Shaping a minibinder against a class IV adenylate cyclase

The target is a class IV adenylate cyclase from Spirochaetota, possibly one domain of a longer protein. Its binding site brings together strands, a helix and neighboring loops, and the binder is a helical protein of 69 residues. All structures and binding effects described here come from computation and have not been tested by experiment.

Target sequence: MLEIELKAKVSDHVAVEARLSALMTFLGDIDKSDEYWSLPIANAFYPPLGFRLRLRSEPGKETVTFKEKTYYDSIEVNKEVEFGILDAEAFRKFLDKMSAKLLYRKRKRGTSWKGAGNILAELVVVDGLGEYLEVETLREEGDEVDVGKIKKDLVEVIERCGLSARDIEPRPYSQLLGMPRY

Starting binder sequence: MSARDRLELLLDLLEFLELMADYFPDIDPDDLAEVMEIERRAAGFSPEEEAEAEAIVADFVERLRRRRR

Computed backbone of the complex, before any changes:
């Protein structure tokens, strides 16, 4: 599974939410508390650039996501493996035994929306930063993927929400939060 | 959560741990087996369900031992 995403800074919540509700289907409220862990450098043939493990806690559910981050034409593209767990503390002990390192924590709260095609949006306040509109699409790994076209489609969604390309934040949340880059 | 749902969580974790074993060949397979066993116990299977869950974990552990050789 490949994830292609952009985010834009939001200053006018009411205006953006109104545009979203006209463009997309509301999916629900979100409250996501994330821990990001680095996996150790191993004897892998390819350096694990962008190898991250996310432990996400939501009401009634805990999820592990393993991401391999890559870039096509300066667009972040993530290959994801995702699964639920029942005992997060035991999983943290496993990560410690692997010598994994907790990089940072992030919490975001807001709303989730679904648009045409395979486009998802989240309008969220990120603790310590402010409000962002996140837009993404998911693709199967076997599919023919035009990353440039997908970028244009995601930028168009952002613009239809009343934002501009200048509002796009290319820096990851980890950098904005002042955490070490990984 | 149904027994089938709990088994699916266990099988999904198994797939991740196999990926970790493939990707990080120096990882201690006993640490992988421990994670599976803890998650199996946390799932709270009934005695009737436990045989299938235990077989899944036992098969996983046996495959890990073969990788070490």
């Amino acid at each position: 599974m490949l994830e292609i995403e952009l985010k834009a800074k939001v200053s006018d919540h009411v205006a953006v939410e109104a545009r979203l509700s006209a463009l997309m289907t509301f999916l629900g409220d979100i409250d996501k508390s994330d821990e990001y862990w680095s996996l150790p450098i191993a004897n892998a043939f390819y350096p694990p650039l962008g190898f991250r493990l996310r432990l996400r806690s939501e009401p009634g559910k805990e999820t592990v996501t393993f991401k391999e981050k890559t870039y096509y034409d300066s667009i972040e593209v993530n290959k994801e493996v995702e699964f639920g767990i029942l005992d997060a503390e035991a999983f943290r002990k496993f990560l410690d035994k692997m010598s994994a390192k907790l990089l940072y924590r992030k919490r975001k709260r807001g709303t989730s929306w679904k648009g045409a095609g395979n486009i998802l949006a989240e309008l969220v306040v990120v603790d310590g930063l402010g409000e962002y509109l996140e837009v993404e699409t998911l693709r199967e790994e076997g599919d023919e993927v035009d990353v440039g076209k997908i970028k244009k489609d995601l930028v168009e969604v952002i613009e239809r929400c009343g934002l501009s390309a200048r509002d796009i934040e290319p820096r990851p949340y980890s950098q904005l939060l002042g955490m070490p880059r990984y | 959560m149904s027994a089938r749902d709990r088994l699916e969580l266990l099988l999904d974790l198994l797939e991740f741990l196999e990926l970790m074993a493939d990707y990080f060949p120096d990882i201690d397979p006993d640490d992988l087996a421990e994670v599976m066993e803890i998650e199996r116990r946390a799932a709270g299977f009934s005695p009737e369900e436990e045989a299938e869950a235990e077989a899944i974990v036992a098969d996983f552990v046996e495959r890990l031992r073969r990788r070490r050789r």

The target's strands contribute F51, L53, F66, E68 and F83 to the site, its helix A90, F91, F94, K97 and M98, and its loops P40, I41 and I85 through D87. Every swap is made in the binder, and each mutant is compared with the parent, the best design so far.

Swapping L to F at position 19 makes computed binding go down. The binder's L19, in the first helix, rests on target F66, whereas the mutant cannot be placed reliably on the target. A rigid ring may fit this spot less easily than an aliphatic chain.

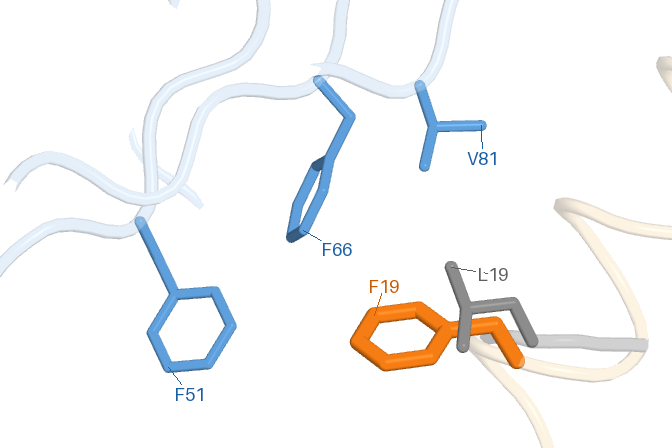
L to F at position 19 near target F51, F66 and V81, with the old side chain gray, the new one orange and target residues blue. Each close-up shows one of several predicted models, with close polar atoms joined by dashes; some don't hold up in repeat predictions, and the text doesn't count them.

Changing Y to E at position 23 is predicted to be damaging. The tyrosine lies against target F51, and with glutamate the binding arrangement becomes uncertain. A charged carboxylate is probably a poor partner for that nonpolar ring.

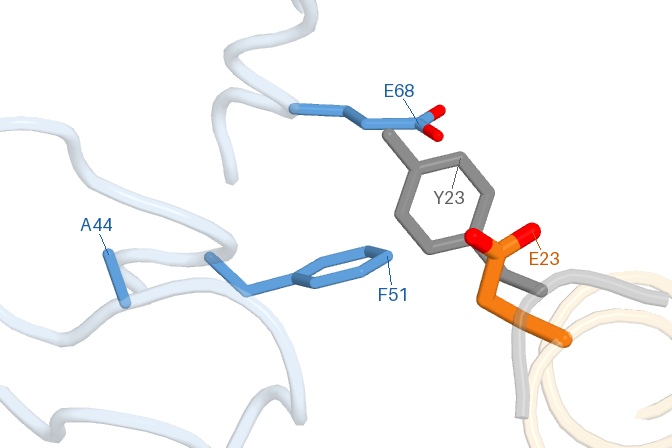
Y to E at position 23, with target A44, F51 and E68.

The next mutant combines F to Y at position 16 with F to P at position 24, and the predicted effect is negative. Binder F16 nestles among target L53, F66, F83 and F91, while loop residue F24 only grazes target P40 and A42. No dependable complex emerges. Burying a hydroxyl or constraining the loop could each be costly, but the pair does not separate them.

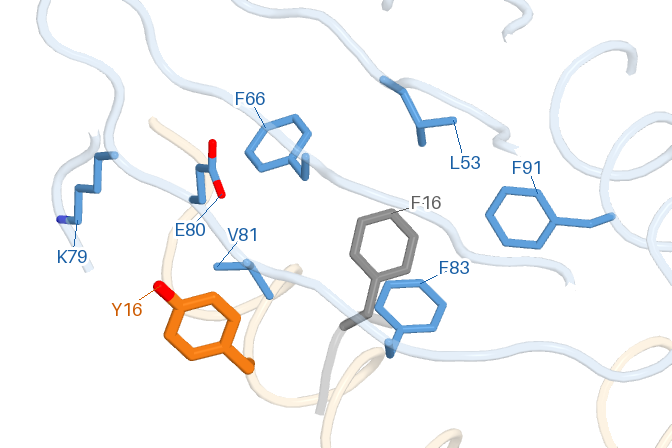
F to Y at position 16, overlaid on the parent's pose, with target L53, F66, F83 and F91 among the residues drawn.

A swap of Y to H at position 23 is expected to reduce affinity. The model no longer settles on a position for the binder. Histidine keeps a ring to offer target F51, but may be too polar for this surface.

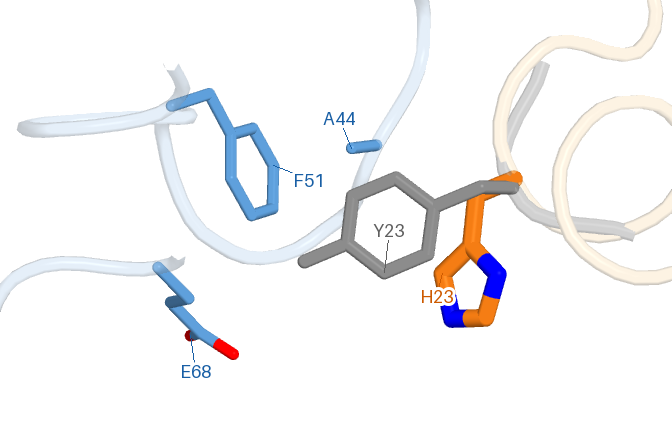
Y to H at position 23, overlaid on the parent's pose, with target A44, F51 and E68.

Together, L to Y at position 9 and L to N at position 13 are expected to hurt binding. In the parent, L9 covers target G84 and L86, and L13 meets target F83. The mutant's placement is unclear. Either the bulky tyrosine or the polar asparagine could disturb this nonpolar stretch of the first helix.

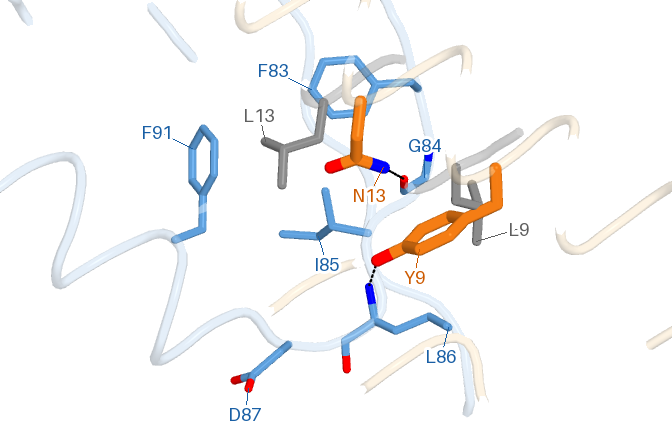
L to Y at position 9 and L to N at position 13, near target F83, G84 and L86.

With E to N at position 39, computed binding goes down. Binder E39, in the second helix, lies along target I85 and L86 and hydrogen bonds to the backbone of L86. The shorter asparagine may hold this loop less well in the present parent, though the complex is too uncertain to tell.

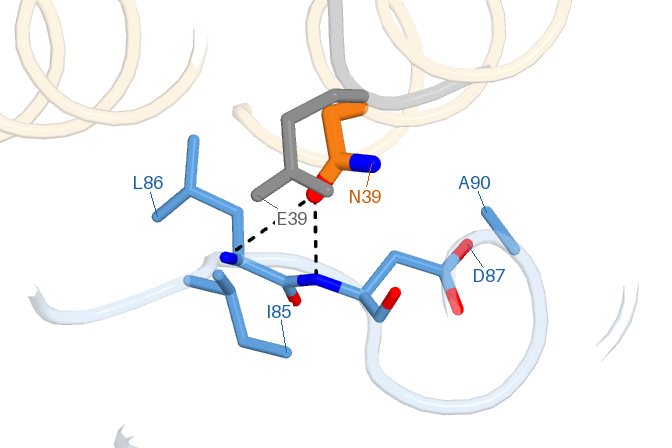
E to N at position 39, with target I85, L86, D87 and A90.

Replacing D with Y at position 31 is predicted to be damaging. The binder's aspartate forms a salt bridge with target K97, which a neutral tyrosine cannot do. Losing that charge pair may explain why the mutant finds no well-defined fit.

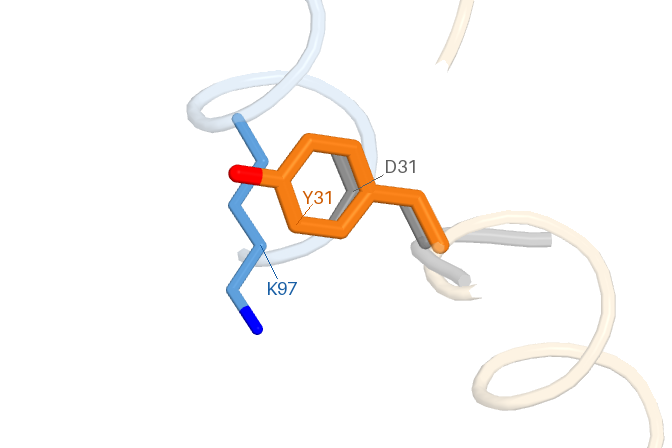
D to Y at position 31, beside target K97.

Pairing Y to L at position 23 with E to N at position 39 has a negative predicted effect. The old side chains meet target F51 and the I85–L86 loop respectively, and the new contacts cannot be trusted. Because the asparagine is already unfavorable alone in this parent, the result says little about the leucine.

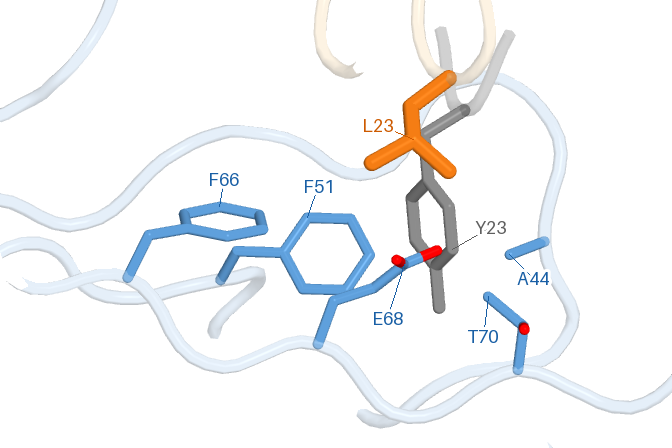
Y to L at position 23, near target F51, F66 and E68.

Computed binding falls when F to L at position 16 accompanies M to Y at position 20. Binder F16 fills the aromatic cluster around target F83, and M20 reaches target F66 and M98. The mutant has no clear docking position. Leucine might underfill one space, or tyrosine might crowd the other.

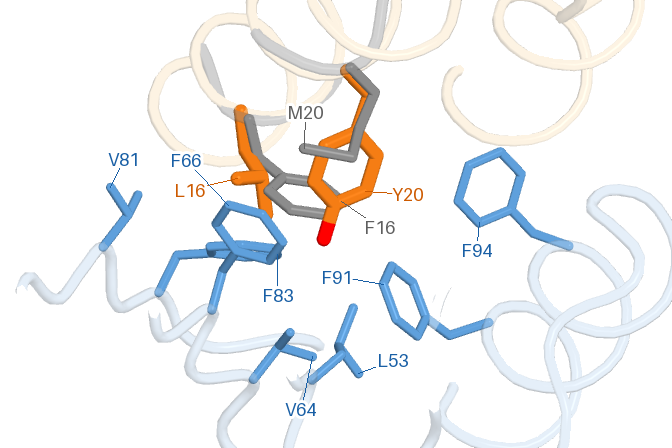
F to L at position 16 and M to Y at position 20, overlaid on the parent's pose, near target F66, F83, F91 and F94.

A swap of A to S at position 42 is predicted to be tolerated, with no clear gain. The binder's alanine only brushes target L86 and D87, so little may depend on it, although the serine's own contacts remain uncertain. The starting design is still the parent.

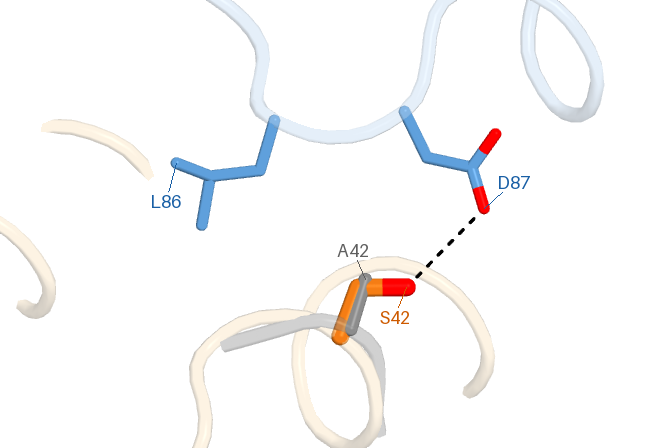
A to S at position 42, with target L86 and D87.

Changing F to M at position 24 makes computed binding go up. Where phenylalanine skims the target's loop, methionine settles against target P40, I41 and M98. Its flexible chain probably follows this uneven surface better than a flat ring does. This mutant becomes the parent.

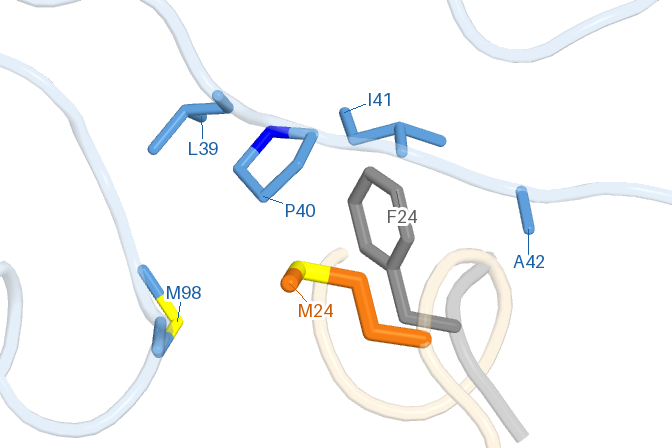
F to M at position 24, near target P40, I41 and M98.

On the new parent, Y to L at position 23 is expected to enhance affinity greatly. Here the tyrosine touches target I41 and E68 and hydrogen bonds to E68. Leucine gives up that bond but keeps both neighbors and adds target F51 and F66. Close nonpolar packing appears to matter more than the hydrogen bond, consistent with the poor showing of glutamate and histidine. The earlier mutant with this leucine also carried N39 and lacked M24, and either difference could have masked the benefit. L23 is carried forward.

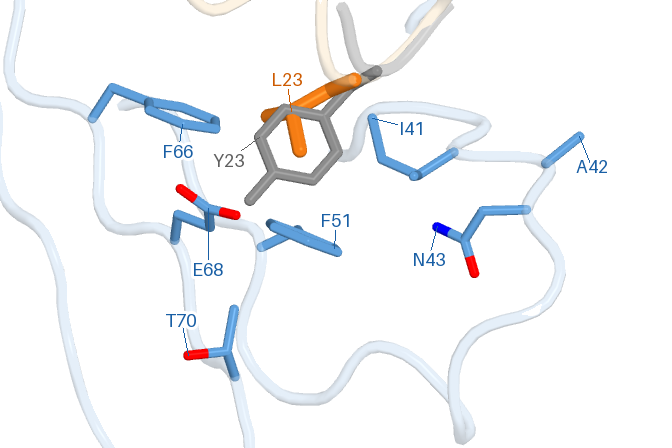
Y to L at position 23, near target I41, F51, F66 and E68.

The combination of M to I at position 20 and V to L at position 35 is predicted to be advantageous. In this parent M20 contacts target F66 alone, while isoleucine also reaches M98. Binder V35 meets only target F94, while the longer leucine spans A90, F91 and F94. Binder I27 also gains contact with F94. Fuller coverage of the target's helix is a plausible cause, but neither swap can be credited separately. Both enter the parent.

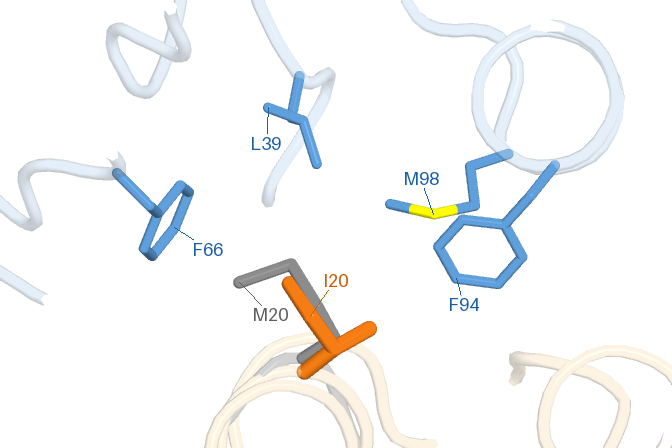
M to I at position 20, near target F66, F94 and M98.

Making I to S at position 38 along with E to N at position 39 leaves computed binding about the same. Serine trades the isoleucine's packing on target D87 and A90 for a hydrogen bond to D87. Asparagine retains the glutamate's bonds to the backbone of target L86 and D87, and its packing shifts from I85 toward D87. Elsewhere, binder L13 gains target F91 and binder I27 loses target M98. These exchanges may cancel, and the cost of N39 seems to depend on the surrounding sequence. Neither swap is kept.

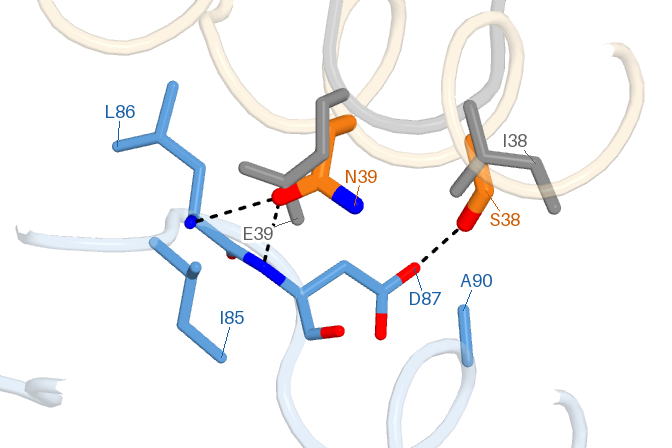
I to S at position 38 and E to N at position 39, with target I85, L86, D87 and A90.

Swapping L to M at position 19 has a neutral predicted effect. Both side chains lean on target F66, so a flexible nonpolar chain seems to serve as well as leucine. The parent retains L19.

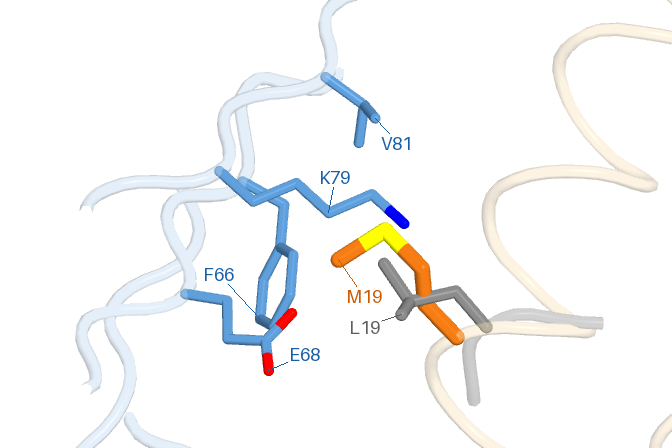
L to M at position 19, near target F66, E68 and V81.

A mutant with R to K at position 6 and E to A at position 48 is predicted to be tolerated, without improvement. Neither position, in the first and third helices respectively, makes lasting contact with the target before or after, which probably explains the indifference. The parent is unchanged.

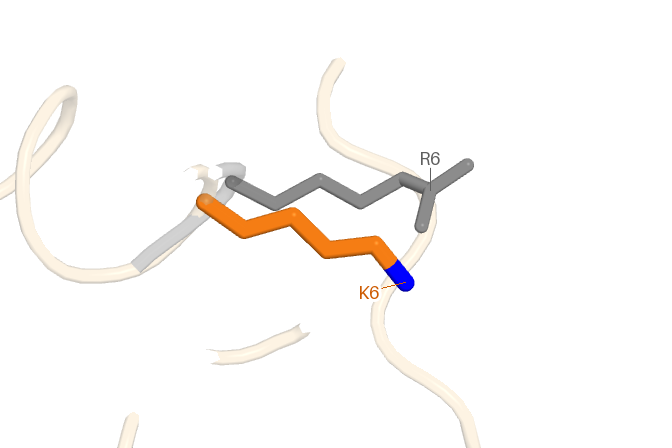
R to K at position 6, with no target residue close enough to be drawn.

The best design overall carries M to I at position 20, Y to L at position 23, F to M at position 24 and V to L at position 35. Its computed binding is far better than that of the starting design, and its interface is modeled with confidence.

Final binder sequence: MSARDRLELLLDLLEFLELIADLMPDIDPDDLAELMEIERRAAGFSPEEEAEAEAIVADFVERLRRRRR

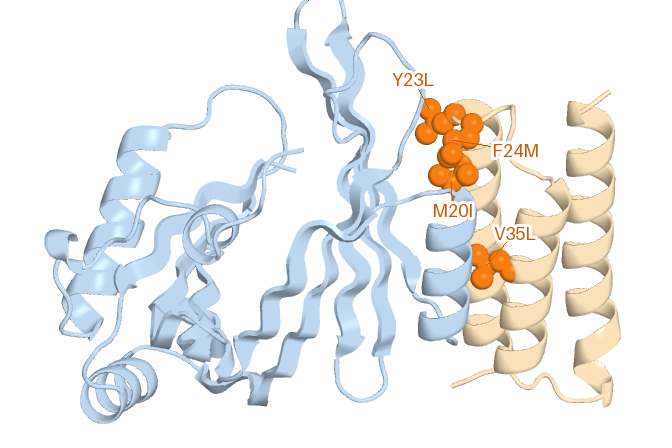
The final complex, with the target pale blue, the binder pale orange and the side chains that differ from the start as orange spheres.

For this target, the predictions favor a broad nonpolar face with polar contacts at its rim. Binder F16 occupies the cluster of target L53, F66, F83 and F91, supported along its helix by L9, L13, L17, I20 and leucine or methionine at position 19. The clearest predicted gains come from leucine at position 23, against target I41, F51 and F66, and methionine at position 24, against target I41 and M98. Aliphatic residues at binder positions 27, 32 and 35 cover target F94. At the rim, binder D31 and E34 pair with target K97, and binder E39 holds the backbone of target L86 and D87.

The predictions argue against glutamate or histidine at position 23, phenylalanine at position 19 and tyrosine in place of the acid at position 31. Asparagine at position 39 is a risk that depends on context. Polar or differently sized side chains at positions 9, 13 and 16, and tyrosine at position 20, also call for caution, though that evidence comes only from paired swaps.